The target is an AraC-type arabinose-binding/dimerisation domain-containing protein from Brevibacterium, or possibly one domain of it. Its binding site spans strands and loops, mixing hydrophobic side chains with acidic and basic ones. The binder is a 123-residue nanobody.

Target sequence: MPTPQIVADTSELEVPPRMSGSAWQLTPPERDLDANIITLPAADEIRAHTGPDLDVLIHVLSGSGTLETAADTLDLSPGLIVWLPRRSTRRFLAGPSGLTYFSVHQRKPGLSIGSRPPLRT

Starting nanobody: EVQLVESGGGLVKPGGSLRLSCAASGFTFSYYDMAWFRQAPGKEREFVSAIAFYGETEYADSVKGRFTISRDNAKNSLYLQMNSLRAEDTAVYYCAAGAAAGGSVDEKDYDVWGQGTLVTVSS

The two are predicted to dock like this:
């Protein structure tokens, strides 16, 4: 049986200067959450896309940027928590010092025989 | 220009192996979940395998243990190693990309698609 443990200290996170993508990932094998710390270097973007069929929460840790949605462009700064509803459109653009945020969502169901099939895909 | 280009398809005997490649350009590869789908003649396109932007993988039950998905972010490339090939693996194989979703079996989560590469498994 897994027990509570510290999995990261974001105040001590070291991100290589030009890194893009996942700087940290939640790894315990028995989990129902997927979490990552995602970093974009200065002026980089995650192009406009439609998100998955599950809700995502993000928490901005450092830097700045914008999140374009179907309705608005949101300014991102450290401390903000943003709710990304399932299937929502979004585009991330990092500011001049980059953008780093924590992301968490429900772990996607696998196709394994031992799991209940998802009711929706 | 955003582009995915598959290669490595061909004719192979049952029990053989092939390695498919997919070269990506026009976007930052490290933010994207990548997947392989396939479509046999007369059938609907089906999920084969996915690899999340952070490296976690998923496989269709029909290919588990025989196929291995991998990615090389430095080369902007996705791979599928296909071993112990069977006649039912004959299909056009498609590379697909979708932003930062954590890997998915649902083709609706992928918004960039390659043209496909044909794999024929024939005795």

Nothing here has been assayed: all structures and effects on binding are a model's predictions. Residues are numbered sequentially along each chain, and each mutant is compared with the parent, the best design so far.

At the start, the nanobody's CDR1 loop sits against target Ser20, Asp44 and Ile46. CDR2 meets target Asn36, Arg31 and Arg107, while CDR3 reaches target His49, Arg87 and Lys108.

## Mutant 1: Y31H/S104Q

Predicted binding after Y31H/S104Q is reduced. Binder Tyr31 nestles among target Ser20, Gly21, Leu40, Glu45 and Ile46 and hydrogen-bonds to Asp44. Histidine finds other hydrogen bonds but loses target Asp44 and Glu45, perhaps a poor trade. Binder position 104 stays peripheral.

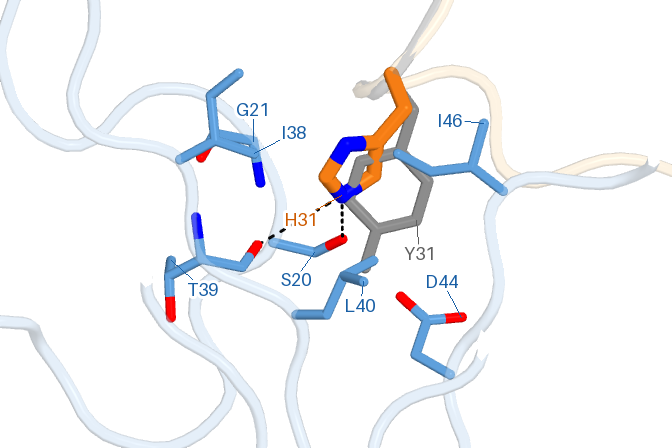
Y31H, with the old side chain gray, the new one orange, and target residues including Ser20, Leu40 and Asp44 blue. Here and below, any dashes link polar atoms that lie close in one sampled model; only those that persist from model to model count as bonds in the text.

## Mutant 2: G26D/T28D/Y31R

G26D/T28D/Y31R sends predicted binding sharply downward. The mutant cannot be placed reliably, so its contacts are unknown. In the parent, Thr28 and Tyr31 both hydrogen-bond to target Asp44, which an aspartate at 28 might repel.

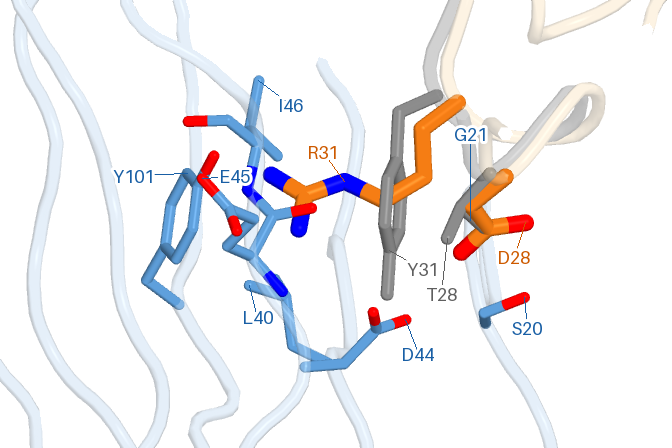
Y31R/T28D laid onto the parent's pose, near target Asp44, Glu45 and Ile46.

## Mutant 3: Y54G/S104D

With Y54G/S104D, the modelled bond with the target is far weaker than the parent's, and no dependable pose emerges. Binder Tyr54 lies against target Gln25 and Asn36 and hydrogen-bonds to Asp34, contacts that glycine has no side chain to make. Binder Ser104 only grazes target Lys108.

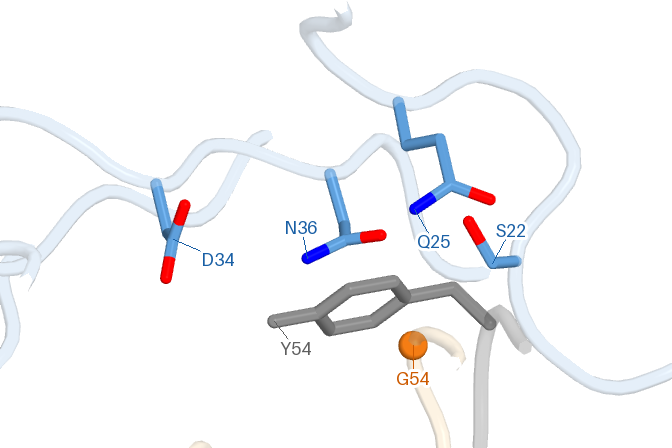
Y54G beside target Gln25, Asp34 and Asn36.

## Mutant 4: T28Y/K108W

Binding after T28Y/K108W is predicted to be greatly reduced, with the pose unresolved. Tyrosine may be too long to reproduce binder Thr28's hydrogen bond to target Asp44. The binder's own Lys108 merely brushes target Arg87, though a bulky tryptophan there could also hurt.

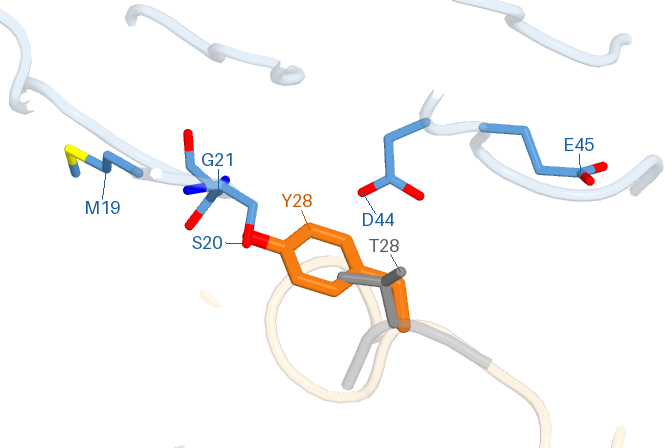
T28Y laid onto the parent's pose, near target Ser20, Asp44 and Glu45.

## Mutant 5: S30G/G102D

S30G/G102D moves predicted binding in neither direction, so the parent stays. Binder Gly30 gives up serine's hydrogen bonds to target Ser20. As the pose shifts, binder Asp102 gains a salt bridge to target Arg90 and a hydrogen bond to His49. Gain and loss may cancel.

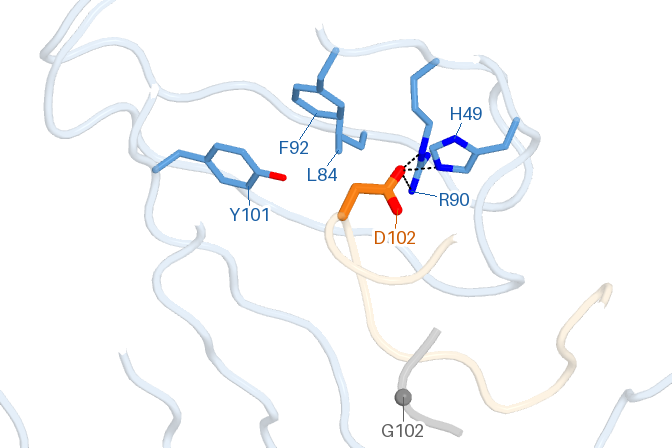
G102D near target His49, Arg90 and Phe92, with the parent laid onto the new pose.

## Mutant 6: Y54S/E56F

The Y54S/E56F mutant is expected to bind far more weakly than the parent, and its placement is uncertain. Serine removes the binder ring that covers target Gln25 and Asn36. Phenylalanine, being uncharged, cannot replace binder Glu56's salt bridges to target Arg31 and Arg107.

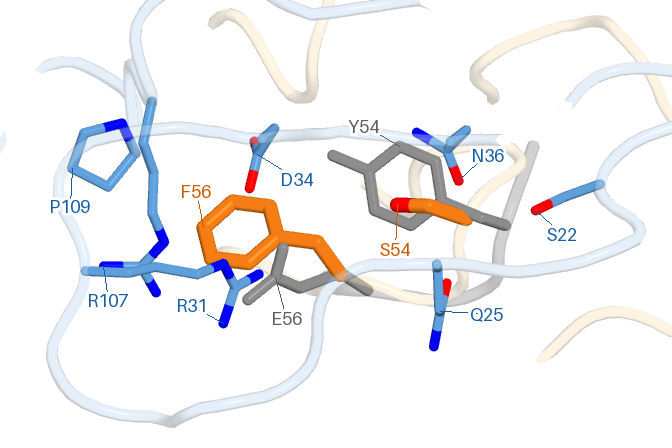
Y54S/E56F beside target Gln25, Arg31, Asn36 and Arg107.

## Mutant 7: S104D/V105T

Predicted binding after S104D/V105T is improved, making this the new parent. Binder Asp104 turns a glancing contact with target Lys108 into a salt bridge, while Thr105 loses valine's packing against target Leu111. The charge pair plausibly outweighs that loss, which also suggests Y54G was the trouble in mutant 3.

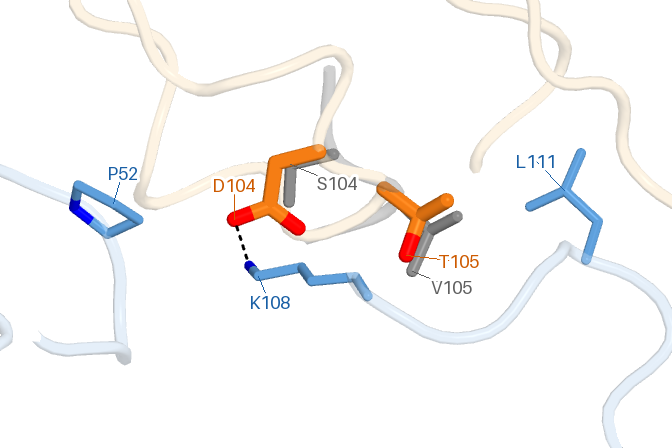
S104D/V105T near target Pro52, Lys108 and Leu111.

## Mutant 8: S30G/E56D/A99L

S30G/E56D/A99L pushes computed binding downward. Binder Asp56 keeps the salt bridges, and Leu99 extends alanine's contact with target His49 to Ile46 and Arg47. However, binder Gly30 again forfeits the hydrogen bonds to target Ser20, and the pose shifts, possibly costing more than the added packing returns.

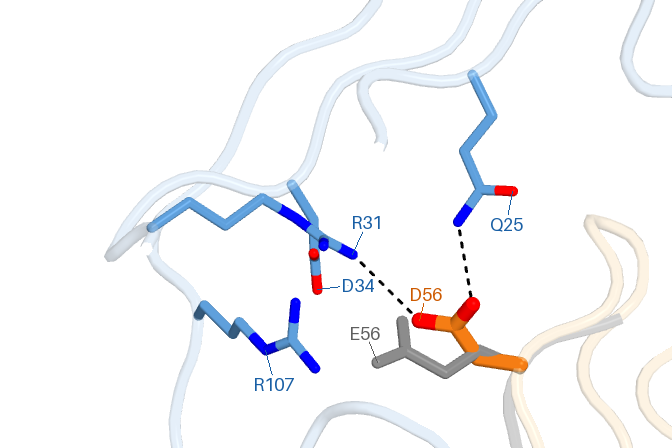
E56D among target Gln25, Arg31, Asp34 and Arg107.

## Mutant 9: E56T/K108E

With E56T/K108E, the predicted bond is much weaker than the parent's. Binder Thr56 loses the salt bridges to target Arg31 and Arg107. Binder Glu108 gains one to target Arg87, apparently no substitute, which suggests that the acid at 56 is important.

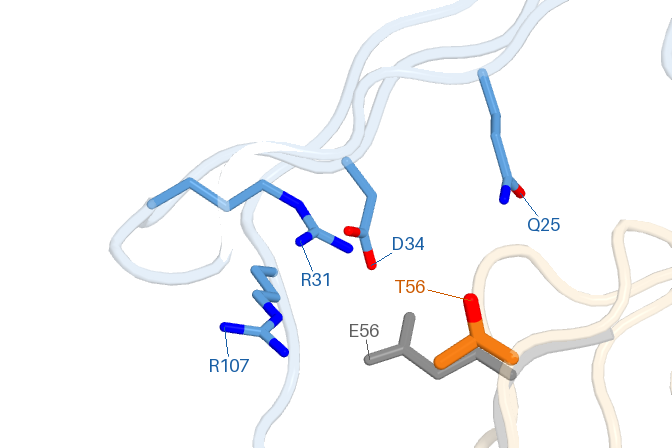
E56T near target Gln25, Arg31 and Arg107.

## Mutant 10: Y31M/D109K

Modelled binding after Y31M/D109K is heavily reduced, and no trustworthy pose results. Methionine lacks binder Tyr31's ring and hydroxyl. Binder Asp109 pairs with target Arg87 in the parent, so lysine could turn attraction into repulsion.

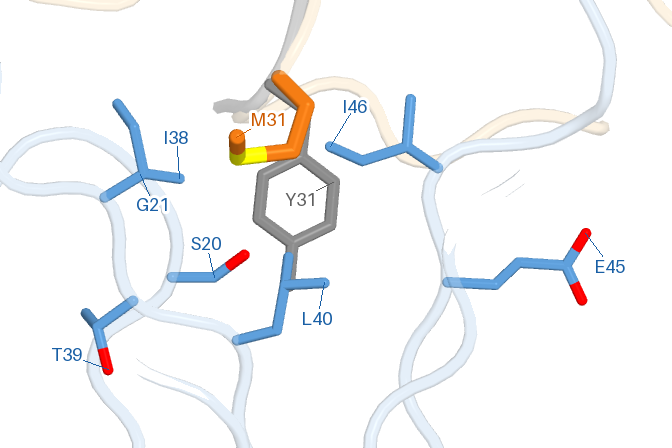
Y31M among target Ser20, Leu40 and Ile46.

## Mutant 11: A99H/D111Y

A99H/D111Y drives predicted binding steeply downward. The parent's Ala99 rests on target His49, which binder Asp111 also skims. Larger rings at both positions may crowd this spot, but the mutant's pose is too uncertain to tell.

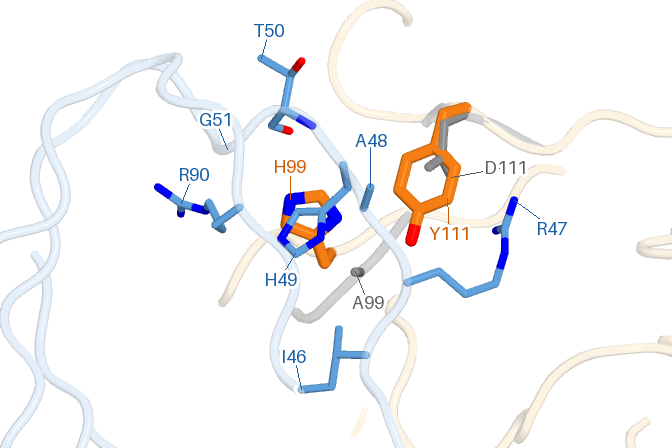
A99H/D111Y laid onto the parent's pose, near target Arg47, Ala48 and His49.

## Mutant 12: Y31N/E58V/T105W

The Y31N/E58V/T105W mutant is predicted to hold the target far more weakly than the parent does, and has no reliable pose. Binder Glu58 and Thr105 make little contact in the parent, so losing Tyr31's broad packing is the natural suspect, though it is not tested alone.

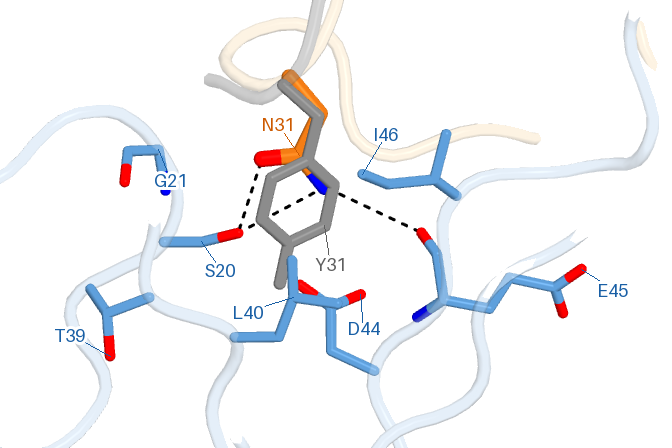
Y31N near target Leu40, Asp44 and Ile46.

## Mutant 13: A99G/D106G/D111E

Computed binding after A99G/D106G/D111E is reduced. Binder Gly99 lets go of target His49, Gly106 loses the salt bridge to target Arg87, and Glu111 finds no lasting partner. Binder Ala100 takes over the histidine in a shifted pose, seemingly without making up the difference.

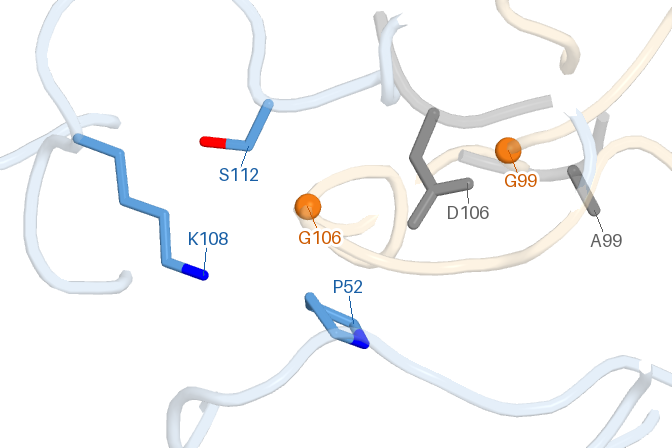
D106G/A99G with target Pro52, Lys108 and Ser112, and the parent laid onto the new pose.

## Mutant 14: Y32D/A99P

Y32D/A99P moves predicted binding upward, and both mutations carry forward. Where binder Tyr32 only grazes target Arg47, aspartate forms a salt bridge, and binder Asp111 gains one too. Binder Pro99 packs against target Ile46 and Arg47 as well as His49. Leucine reaches the same residues in mutant 8, so any benefit from proline may lie in its compact, rigid ring.

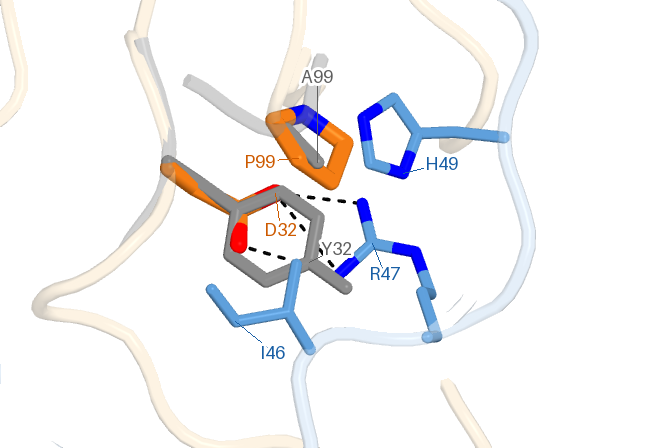
A99P/Y32D beside target Ile46, Arg47 and His49.

## Mutant 15: G98D/G103L/V112W

With G98D/G103L/V112W, the modelled bond is stronger, and this mutant becomes the parent. Binder Trp112 lies against target Arg47 and His49, whereas valine hardly reaches the arginine. Aromatic rings pair well with both, a plausible source of the gain, since binder Asp98 and Leu103 touch the target only lightly. Binder Asp111 loses its salt bridge.

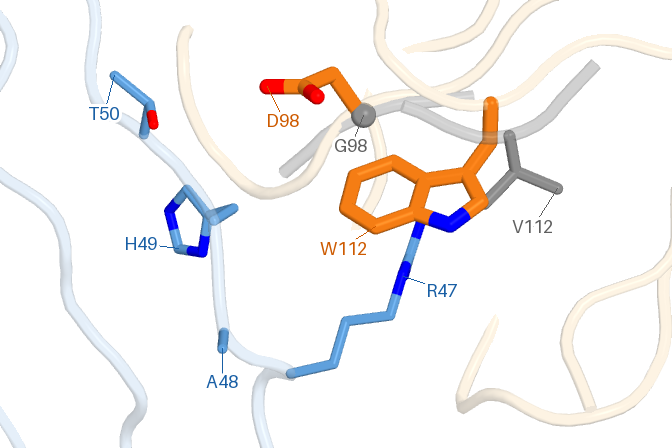
V112W/G98D near target Arg47, His49 and Thr50.

## Mutant 16: P99W/K108Q/W112E

Expected binding after P99W/K108Q/W112E is greatly reduced. Binder Glu112 loses tryptophan's packing and, despite its charge, forms no salt bridge with target Arg47. Binder Trp99 trades that arginine for target Arg90 as the pose shifts, while binder position 108 remains unengaged. Uncovering target Arg47 may be the main cost.

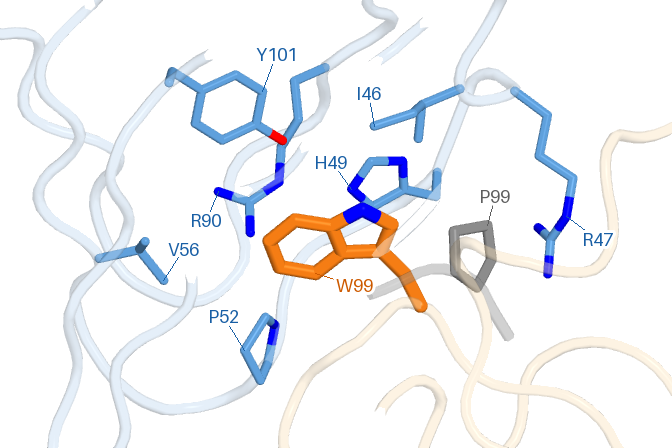
P99W among target Ile46, Arg47, His49 and Arg90.

## Mutant 17: F27H/D32Y/E58M

F27H/D32Y/E58M takes predicted binding far downward. Target Arg47 loses its salt bridge to binder Asp32 and its packing with Phe27 and, in the shifted pose, Pro99. Binder position 58 stays marginal, so the evidence again points to the grip on this arginine.

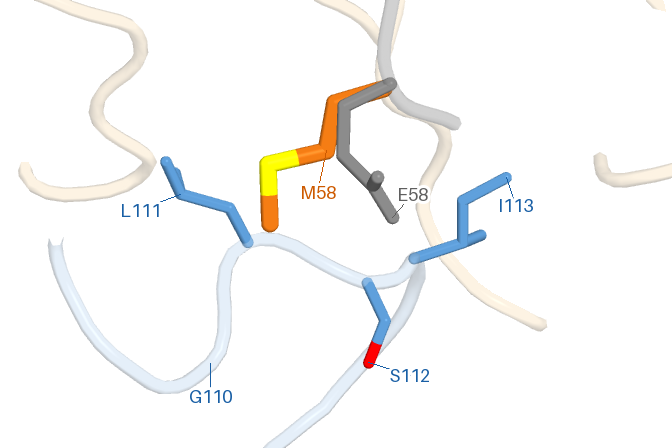
E58M near target Gly110 and Leu111.

## Mutant 18: F53L/E58I/K108Y

In the F53L/E58I/K108Y mutant, the computed bond is far weaker than in the parent. Binder Phe53 covers target Ser22, Asn36 and Ile38, but leucine only brushes Ile38. The pose shifts, and binder Tyr54 leaves target Asn36. New packing by binder Ile58 on target Leu111, and binder Tyr108 on target Arg120, apparently cannot compensate.

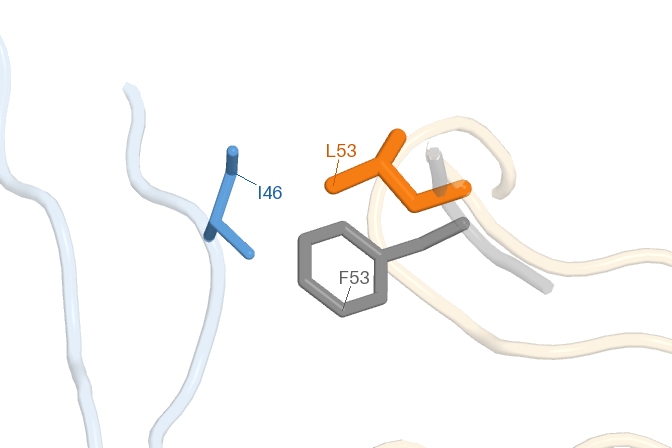
F53L with target Ile46, and the parent laid onto the new pose.

## What the predictions favor

The best design is mutant 15, which carries Y32D/G98D/A99P/G103L/S104D/V105T/V112W. It is predicted to bind far better than the starting nanobody, with a confidently modelled interface.

Final sequence: EVQLVESGGGLVKPGGSLRLSCAASGFTFSYDDMAWFRQAPGKEREFVSAIAFYGETEYADSVKGRFTISRDNAKNSLYLQMNSLRAEDTAVYYCAADPAAGLDTDEKDYDWWGQGTLVTVSS

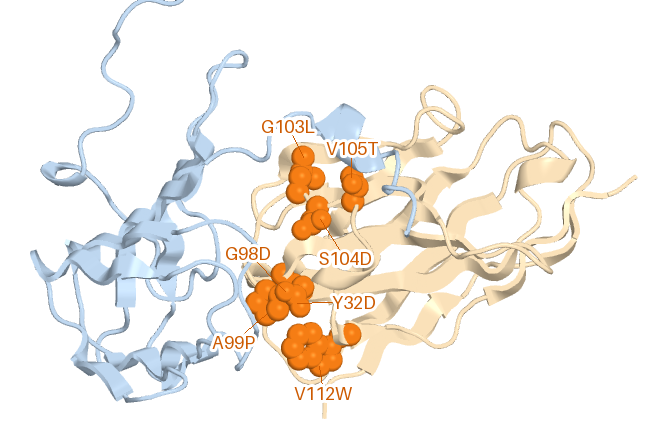
The final complex, with the target pale blue, the binder pale orange and the mutated side chains as orange spheres.

The predictions favor aromatic packing supported by well-placed acids. Binder Tyr31 fits against target Leu40 and Ile46, while small polar Thr28 and Ser30 hydrogen-bond to target Asp44 and Ser20. Binder Phe53 and Tyr54 supply rings around target Asn36. Acids suit binder position 56, facing target Arg31 and Arg107, and positions 104 and 109, facing the target's Lys108 and Arg87 patch. Target Arg47 appears best served by both charge and packing, from binder Asp32, Phe27, a compact Pro99 and a broad Trp112.

Because the mutations come in groups, these individual roles are inferences. Still, the predictions argue against replacing the binder's interface aromatics, removing or reversing the charges at 32, 56 and 109, or putting large rings at 28 or 99. New contacts elsewhere seldom repay the loss of these anchors.